# Antibody substitutions against a Thermaerobacter nucleotidyltransferase domain-containing protein

The target is a nucleotidyltransferase domain-containing protein from Thermaerobacter, possibly just one domain of it: MDEGLRRVFPAAADSEREALGMAVGRVLAEWDELDFALGFGSFFEGLPYRDLDVALHSRDGRPLDEATLAAIGRACERVVRLPVDVVDLVAAPLPLRFWASRGIALLVRNPERLADWKERTWLAYWDMAWMYRQQWRDLVRP

The starting antibody Fv, numbered sequentially along each chain: VH: QVQLVQSGAEMKKPGASVKVSCKASGYTYNDSLDHWVRQAPGQGLEWMGWILFAFGRTNYAQKFQDWVTMTRDTSINTAYMELRLRSDDTAVYYCARFTIVSRTEIRSDWGQGTLVTVSS VL: DIQMTQSPSFLSASVGDRVTITCRASQGIGNYLAWYQQKPGKAPKLLIYAASTLARGVPSRFGGSGSGTEFTLTISSLQPEDFATYYCQQNSLESGTFGPGTKVEIK

This is the structural model for those sequences.
Amino acid sequence: MDEGLRRVFPAAADSEREALGMAVGRVLAEWDELDFALGFGSFFEGLPYRDLDVALHSRDGRPLDEATLAAIGRACERVVRLPVDVVDLVAAPLPLRFWASRGIALLVRNPERLADWKERTWLAYWDMAWMYRQQWRDLVRP
Amino acid sequence: QVQLVQSGAEMKKPGASVKVSCKASGYTYNDSLDHWVRQAPGQGLEWMGWILFAFGRTNYAQKFQDWVTMTRDTSINTAYMELRLRSDDTAVYYCARFTIVSRTEIRSDWGQGTLVTVSS
Amino acid sequence: DIQMTQSPSFLSASVGDRVTITCRASQGIGNYLAWYQQKPGKAPKLLIYAASTLARGVPSRFGGSGSGTEFTLTISSLQPEDFATYYCQQNSLESGTFGPGTKVEIK
Repeated sequence: MDEGLRRVFPAAADSEREALGMAVGRVLAEWDELDFALGFGSFFEGLPYRDLDVALHSRDGRPLDEATLAAIGRACERVVRLPVDVVDLVAAPLPLRFWASRGIALLVRNPERLADWKERTWLAYWDMAWMYRQQWRDLVRP
Repeated sequence: QVQLVQSGAEMKKPGASVKVSCKASGYTYNDSLDHWVRQAPGQGLEWMGWILFAFGRTNYAQKFQDWVTMTRDTSINTAYMELRLRSDDTAVYYCARFTIVSRTEIRSDWGQGTLVTVSS
Repeated sequence: DIQMTQSPSFLSASVGDRVTITCRASQGIGNYLAWYQQKPGKAPKLLIYAASTLARGVPSRFGGSGSGTEFTLTISSLQPEDFATYYCQQNSLESGTFGPGTKVEIK
């Protein structure tokens, strides 16, 4: 029943992905507690998709509360007119952080902080990848 | 499919430097960890170091710390290893690209090797 | 950097035999251990990483085990194409040191 109600959209054109990414970025910029945000997942990879995946990182390095995440998601949805799934990178497990880190930038208040966060994330993920097989394969959507 | 193609064989004198290139073709992300490994004739494998391709961060084996420089050019998907040569540096030099293909699956791709011969 | 050793340095075995190669690290390395196969004139091929995880496309007759300081590579039924030299490697962000190698000849 739920699968029959889900919409799968065809892959978005490059210009549409760019335009919607910029629109999301403008919405996110109104939230002073955000340092950077990344677009990841099927929409931003140019694949058939169900929603826009948006990863958020707070300026103070603390988790965003649920009310704030919900408000940000709704604000983005009002502008893009598509489902938006928001993820808090401070609270996210490492596999999800790594996947999001390969995404495109939607909001960047300080390029050096984003670059440092990406580098730390990639090194941590390589260290984890060499050490153990993970049972987290379902936590990160391709 | 990913292929790594290395620059051709070199003949050098002690005190010269060599710069070996390793160009990736096929679809790749910039998320690879690229190792350099050498093998002297009739000898085993010797690890020289790695470069985190996207960021240029390196880690060299202690033996090579003052002698090797690893760099890359992300715009042409090419990694470089430059070595200041001594008489005992004759070897085949390999690049090896490690990529995370899925959440935990690692893929290793190797170049064909570059023979560097050092003679006085 | 750590030191890696392998035993035996050389072995000769028949098709169908079970072959075991041992690798020892001079200090604990967790499961940061890879195994490679190298045939003459060719680049090495990754067989196993994280001590026991088979790389894609590697036949199931290959297996790895161990942790800490002692590791083994096992070939459960040796095939003619398994003639090669086998190397262990500490493969971590800290170091990539190789063992000296084990040459396997088919009788």

All structures and outcomes here are computed rather than measured, so real binding may differ.

## 1. Heavy p.Asn30Val

The heavy p.Asn30Val variant, set against the starting design, is predicted to bind about equally well. Either side chain at this CDR-H1 position only grazes target Trp122, so the added hydrophobicity probably has little to work with. A backbone hydrogen bond between heavy Arg103 and target Tyr125 disappears without evident cost. The starting sequence remains the working design.

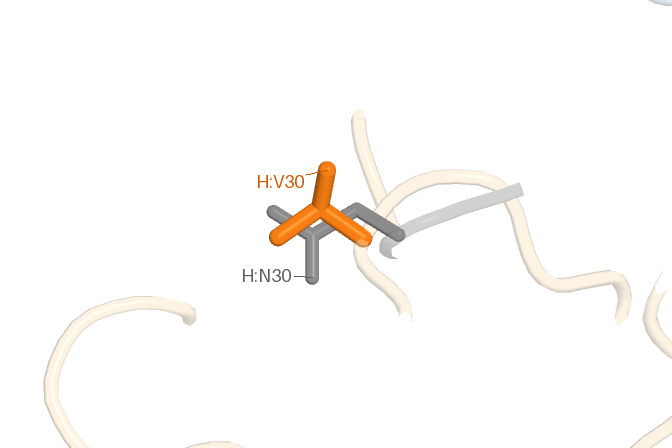
Heavy p.Asn30Val with the old side chain gray and the new one orange; target residues, blue in these close-ups, are too distant to be drawn. Each close-up shows one of several predicted models, with close polar atoms joined by dashes; the discussion ignores those that don't recur across predictions.

## 2. Heavy p.Asp31Phe, p.Ala54Leu and p.Ile106Thr, light p.Tyr32His

Together, these substitutions produce much looser predicted binding than the working design. Originally, heavy Asp31 forms a salt bridge with target Arg102, heavy Ala54 rests on target Trp122, and heavy Ile106 contacts target Ala129 and Trp130. Light Tyr32 hydrogen-bonds to target Asp127 and lies against Trp130 and Met131.

The variant cannot be placed reliably on the target. Phenylalanine cannot keep the salt bridge and histidine has less reach than tyrosine, but no single substitution can be blamed. None is kept.

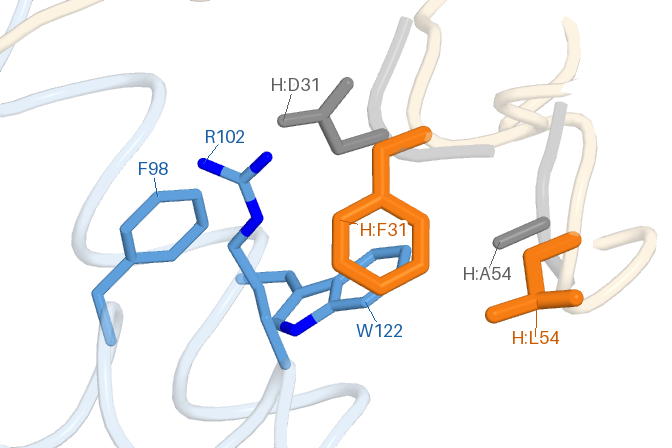
Heavy p.Asp31Phe and p.Ala54Leu with target Phe98, Arg102 and Trp122.

## 3. Heavy p.Arg57Tyr

The interface after heavy p.Arg57Tyr is predicted to be far less stable. Arg57, in CDR-H2, pairs with target Glu119 while also resting against Leu123. Tyrosine offers a packing surface but no positive charge, and no dependable pose emerges. This isolated change suggests that the salt bridge matters, so arginine stays.

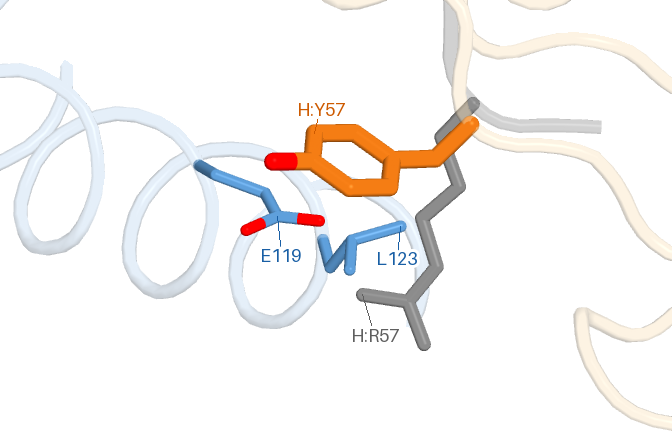
Heavy p.Arg57Tyr with target Glu119 and Leu123.

## 4. Heavy p.Asp31Ala and p.Arg57Asp

If you make heavy p.Asp31Ala and p.Arg57Asp, predicted binding drops steeply. Alanine removes the charge facing target Arg102, and aspartate puts a negative charge where target Glu119 had a positive partner. The resulting pose is too uncertain to read. Losing the salt bridges is a plausible cause, though their shares cannot be separated. The working design is unchanged.

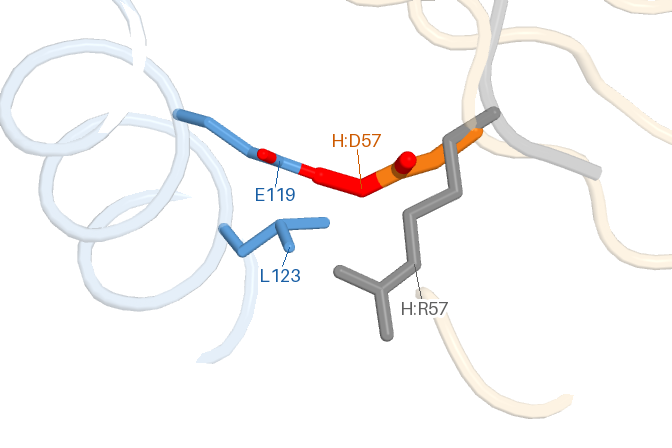
Heavy p.Arg57Asp with target Glu119 and Leu123.

## 5. Heavy p.Tyr29Val and p.Leu33Glu

If heavy p.Tyr29Val and p.Leu33Glu are introduced, the computed verdict is severe impairment. In CDR-H1, Tyr29 only brushes target Arg102, whereas Leu33 sits against target Trp126. No convincing complex forms with the new pair. Burying a carboxylate against tryptophan could be costly, but shrinking Tyr29 could also unsettle the loop. Both are discarded.

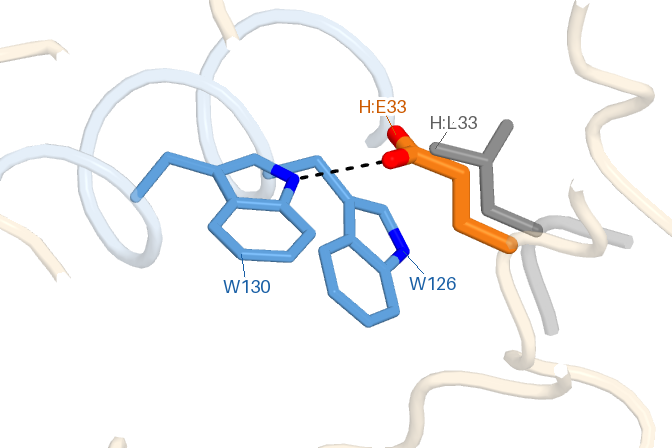
Heavy p.Leu33Glu with target Trp126 and Trp130.

## 6. Heavy p.Thr99Ala and p.Arg103His

Heavy p.Thr99Ala with p.Arg103His is predicted to be roughly binding-neutral. In CDR-H3, position 99 stays at the fringe of target Trp126. Arg103 has a backbone hydrogen bond with target Tyr125 and contacts Val140, while histidine only skims Tyr125. As in variant 1, that bond looks dispensable. The pair is not adopted.

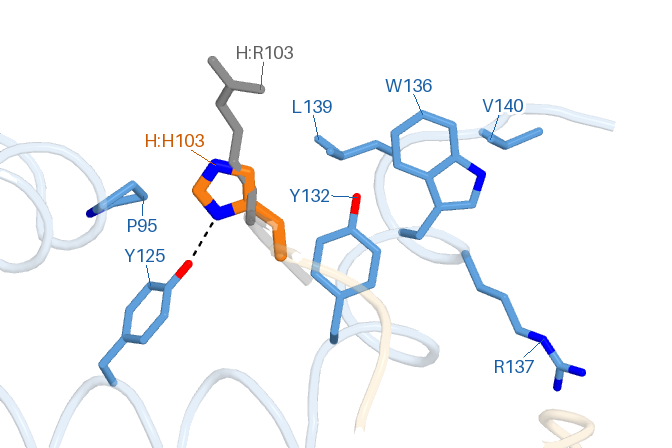
Heavy p.Arg103His with nearby target residues including Tyr125, Trp136 and Val140.

## 7. Heavy p.Asn30Asp, light p.Asn91Leu

The variant with heavy p.Asn30Asp and light p.Asn91Leu, set against the working design, is a stronger predicted binder. Heavy position 30 still has only marginal contact with target Trp122. Light position 91, in CDR-L3, meets target Trp130 before and after, and leucine plausibly suits that indole ring better than a polar amide does. Neither substitution is tested alone, so the credit belongs to the pair. Both enter the working design.

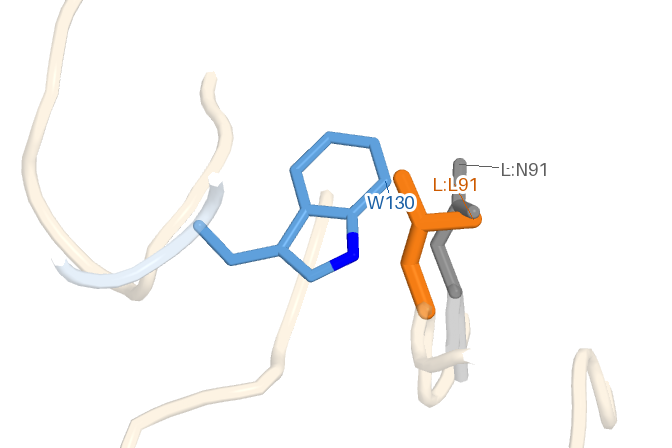
Light p.Asn91Leu with target Trp130.

## 8. Heavy p.Leu33Ile and p.Thr104Val, light p.Tyr49Leu and p.Leu93Arg

This combination, compared with the working design, produces looser modelled binding. Heavy position 33 keeps its contact with target Trp126, and light framework position 49 keeps Trp130. Heavy Val104 retains threonine's contact with target Trp136, adding Arg137 and a backbone hydrogen bond to Arg133. Light Arg93 keeps leucine's contacts with target Leu123 and Asp127 but misses Trp126.

Elsewhere, heavy Ile100 reaches target Phe98, and heavy Ile106 meets target Arg133 as light Thr53 leaves it. Poorer coverage of the tryptophans may outweigh the new contacts. The set is dropped.

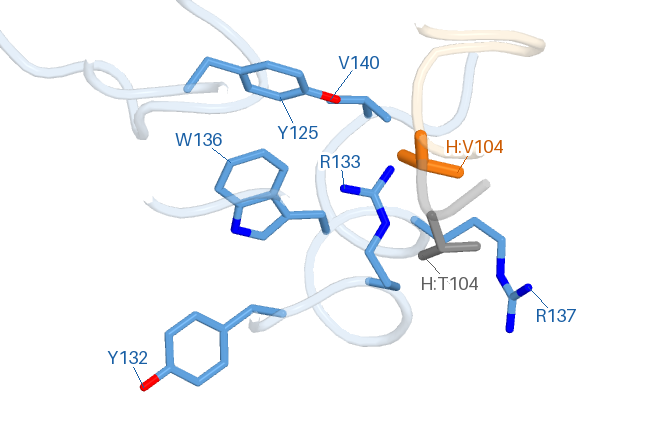
Heavy p.Thr104Val with nearby target residues including Arg133, Trp136 and Arg137.

## 9. Heavy p.Trp50Ile, light p.Asn31Asp, p.Ala50Ile and p.Leu93Gly

After these substitutions, the modelled interface is much less stable. In the working design, heavy Trp50 lightly touches target Leu123, light Asn31 skirts target Trp130 and Met131, and light Ala50 sits against Trp130. Light Leu93 spans target Leu123, Trp126 and Asp127.

The variant has no trustworthy pose. Glycine strips away the packing at light 93 and isoleucine may crowd light 50, but these are only candidate causes. Nothing carries forward.

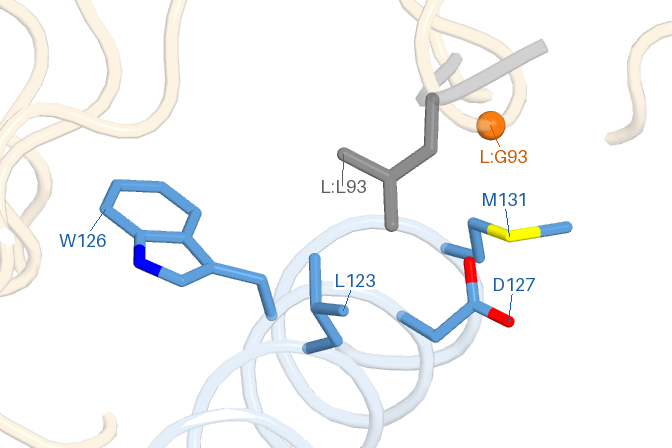
Light p.Leu93Gly with target Leu123, Trp126, Asp127 and Met131.

## 10. Light p.Ala50Lys

Make light p.Ala50Lys alone, and predicted binding goes down sharply. The alanine methyl in CDR-L2 fits against target Trp130, whereas lysine finds no consistent partner. Heavy Asp31 also loses a backbone hydrogen bond to target Trp126, and light Thr53 loses target Arg133. Such scattered losses suggest that the long, charged side chain shifts the whole fit. Alanine stays.

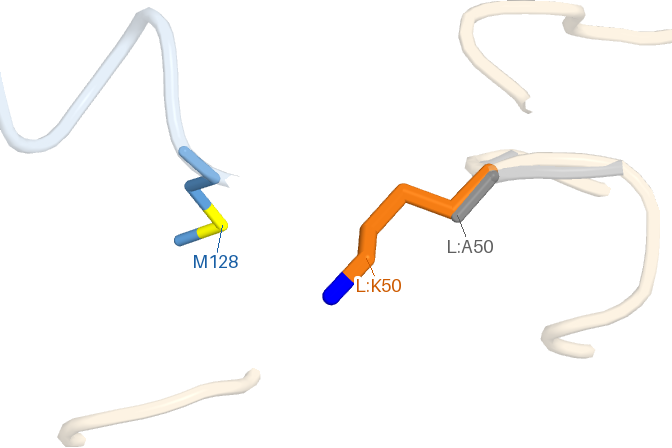
Light p.Ala50Lys with target Met128, the old binder laid onto the new pose.

## 11. Heavy p.Ala54Pro and p.Ile100Glu

With heavy p.Ala54Pro and p.Ile100Glu introduced, the predicted verdict is impairment. Proline preserves the contact with target Trp122. Ile100 lies against target Tyr125 and Trp126; glutamate gives up Trp126, while gaining a hydrogen bond to Tyr125 and a salt bridge with Arg133. Heavy Ile106 loses target Ala129, and light Thr53 loses Arg133.

The new polar bonds may not repay the lost hydrophobic packing, although proline could also strain CDR-H2. Neither substitution is kept.

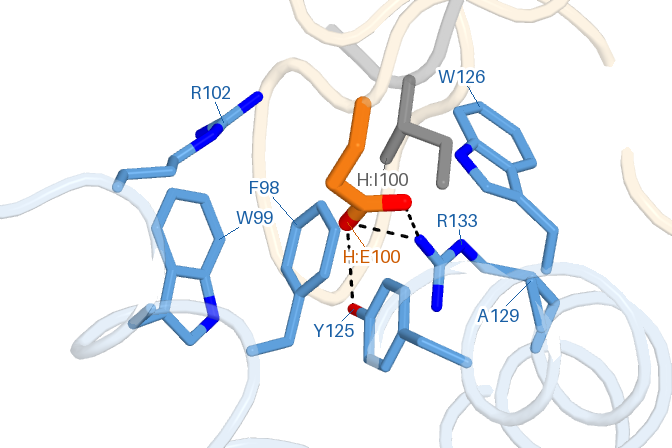
Heavy p.Ile100Glu with nearby target residues including Tyr125, Trp126 and Arg133.

## 12. Heavy p.Asp30Thr and p.Arg103Pro, light p.Leu91Met and p.Leu93Ile

This set is a predicted loss for binding. Heavy position 30 remains peripheral, and heavy 103 trades contact with target Trp136 for a backbone hydrogen bond to Arg133. Light Met91 stays on target Trp130 and adds a backbone hydrogen bond to it. Light Ile93 holds target Trp126 and Asp127 but no longer reaches Leu123, and heavy Ile106 loses target Ala129. The thinner packing may explain the result. The working design stands.

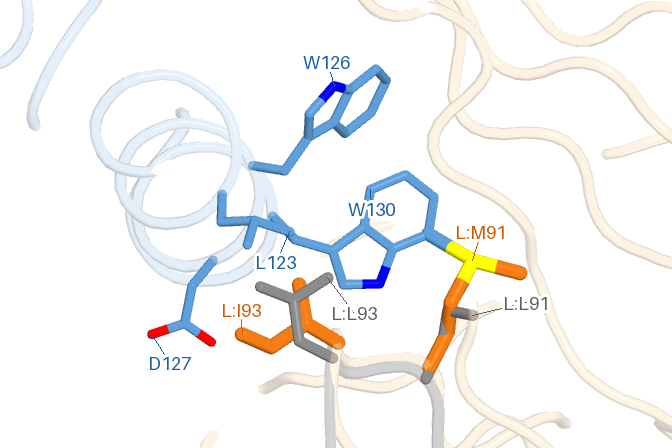
Light p.Leu93Ile and p.Leu91Met with target Leu123, Trp126, Asp127 and Trp130.

## 13. Heavy p.Thr99Ser

The heavy p.Thr99Ser variant is predicted to be a stronger binder than the working design. Both residues only graze target Trp126, and the new contacts appear elsewhere: heavy Tyr29 with target Arg102, heavy Phe55 with target Ala115, and heavy Ile100 with target Phe98. Removing a methyl group may let the neighbouring loops settle closer. Ser99 joins the working design.

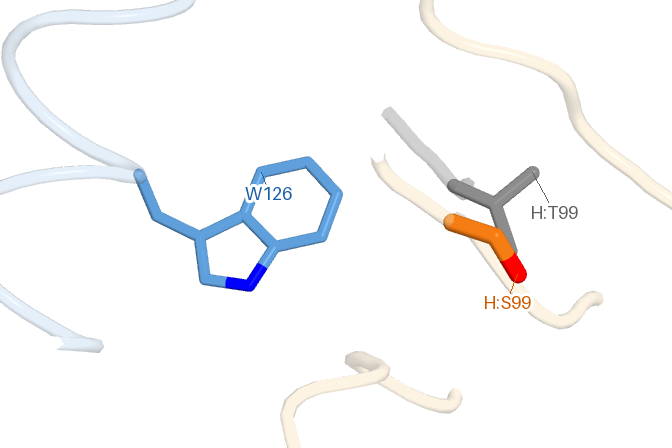
Heavy p.Thr99Ser with target Trp126.

## 14. Heavy p.Ser99Phe

Heavy p.Ser99Phe produces far looser computed binding than the working design. The ring gains no real purchase on target Trp126. Heavy Arg103 recovers its backbone hydrogen bond with target Tyr125, but heavy Tyr29, Asp30 and Asp31 lose their packing against target Arg102, Trp122 and Phe98, respectively. The extra bulk probably displaces CDR-H1, and serine is retained.

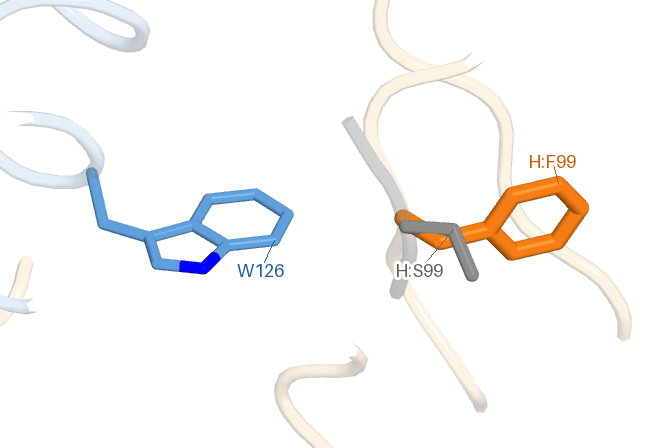
Heavy p.Ser99Phe with target Trp126.

## 15. Heavy p.Ser99Arg

The interface after heavy p.Ser99Arg is expected to be much less stable. Arginine also stays at the edge of target Trp126, and the same CDR-H1 contacts vanish. Since aromatic and charged side chains do similar damage, while alanine is tolerated in variant 6, size is the likely problem. Serine stays.

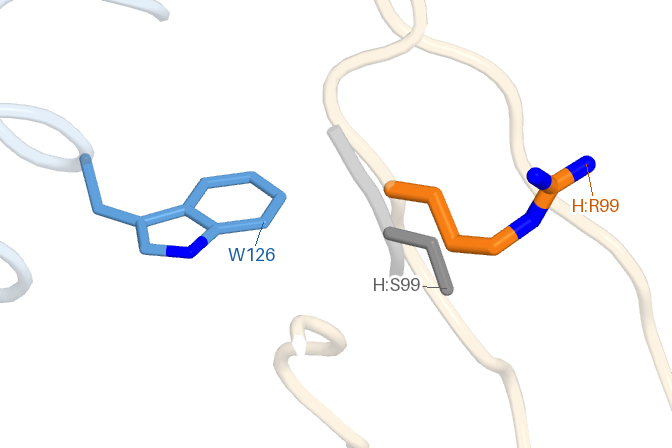
Heavy p.Ser99Arg with target Trp126.

## 16. Heavy p.Ser108Ala, light p.Ala55Gln, p.Leu91Ile and p.Glu94Ser

If you make these substitutions together, predicted binding goes up. Heavy 108, light 55 and light 94 have no persistent target contact before or after. Light Ile91 takes over leucine's place against target Trp130, and light Asn31 gains a hydrogen bond to the Trp130 backbone. The light chain may be seated better, but the contacts do not reveal which substitution is responsible. All are carried forward.

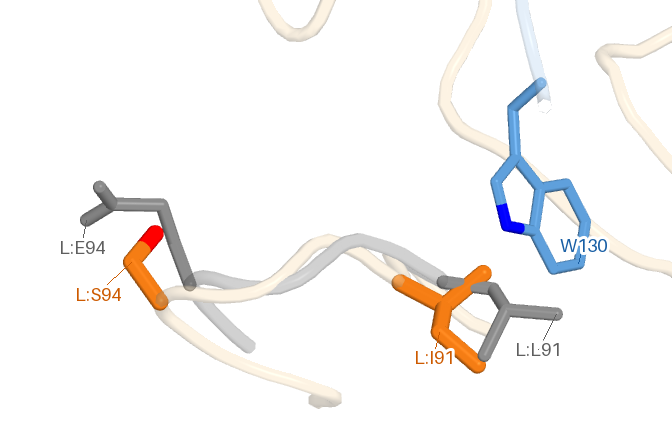
Light p.Leu91Ile and p.Glu94Ser with target Trp130.

## What the predictions favor

Variant 16 is the best design overall, with a confidently modelled interface and far better predicted binding than the start. It carries heavy p.Asn30Asp, p.Thr99Ser and p.Ser108Ala, plus light p.Ala55Gln, p.Asn91Ile and p.Glu94Ser.

Its sequence is: VH: QVQLVQSGAEMKKPGASVKVSCKASGYTYDDSLDHWVRQAPGQGLEWMGWILFAFGRTNYAQKFQDWVTMTRDTSINTAYMELRLRSDDTAVYYCARFSIVSRTEIRADWGQGTLVTVSS VL: DIQMTQSPSFLSASVGDRVTITCRASQGIGNYLAWYQQKPGKAPKLLIYAASTLQRGVPSRFGGSGSGTEFTLTISSLQPEDFATYYCQQISLSSGTFGPGTKVEIK

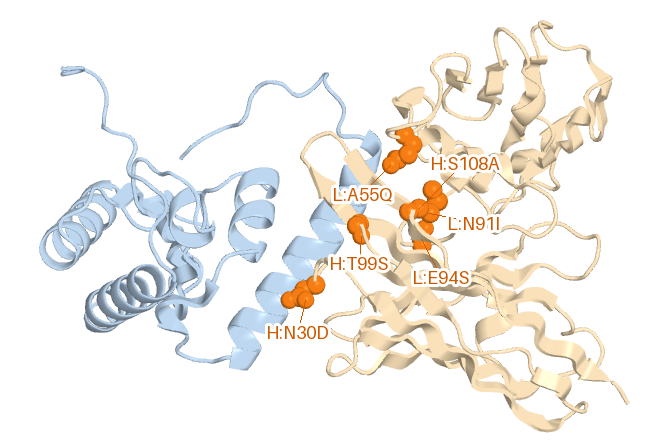
The final complex, with the target pale blue, the binder pale orange and side chains that differ from the start as orange spheres.

The predictions favor close, mostly hydrophobic coverage of the target's helical tryptophans. Heavy Ala54 and Phe55 cover Trp122. Heavy Leu33, Phe98, Ile100 and Ile106 meet Trp126, as does light Leu93, which also reaches Leu123. Trp130 is surrounded by light Tyr32, Ala34, Tyr49, Ala50 and Ile91, with leucine or isoleucine at 91 present in every improved design.

Around this core, they favor complementary charges: heavy Arg57 opposite target Glu119 and, on less direct evidence, heavy Asp31 opposite target Arg102. Light Tyr32 and Asn31 supply hydrogen bonds to the target backbone. Heavy 99 does best small, preferably serine, and light 50 does best as alanine, while heavy 30 and 103 tolerate some change.

The clearest things to avoid are bulk at heavy 99, lysine at light 50 and loss of the arginine at heavy 57. Charged replacements at heavy 33, heavy 100 and light 93 also look unfavorable, though they appear only alongside other substitutions.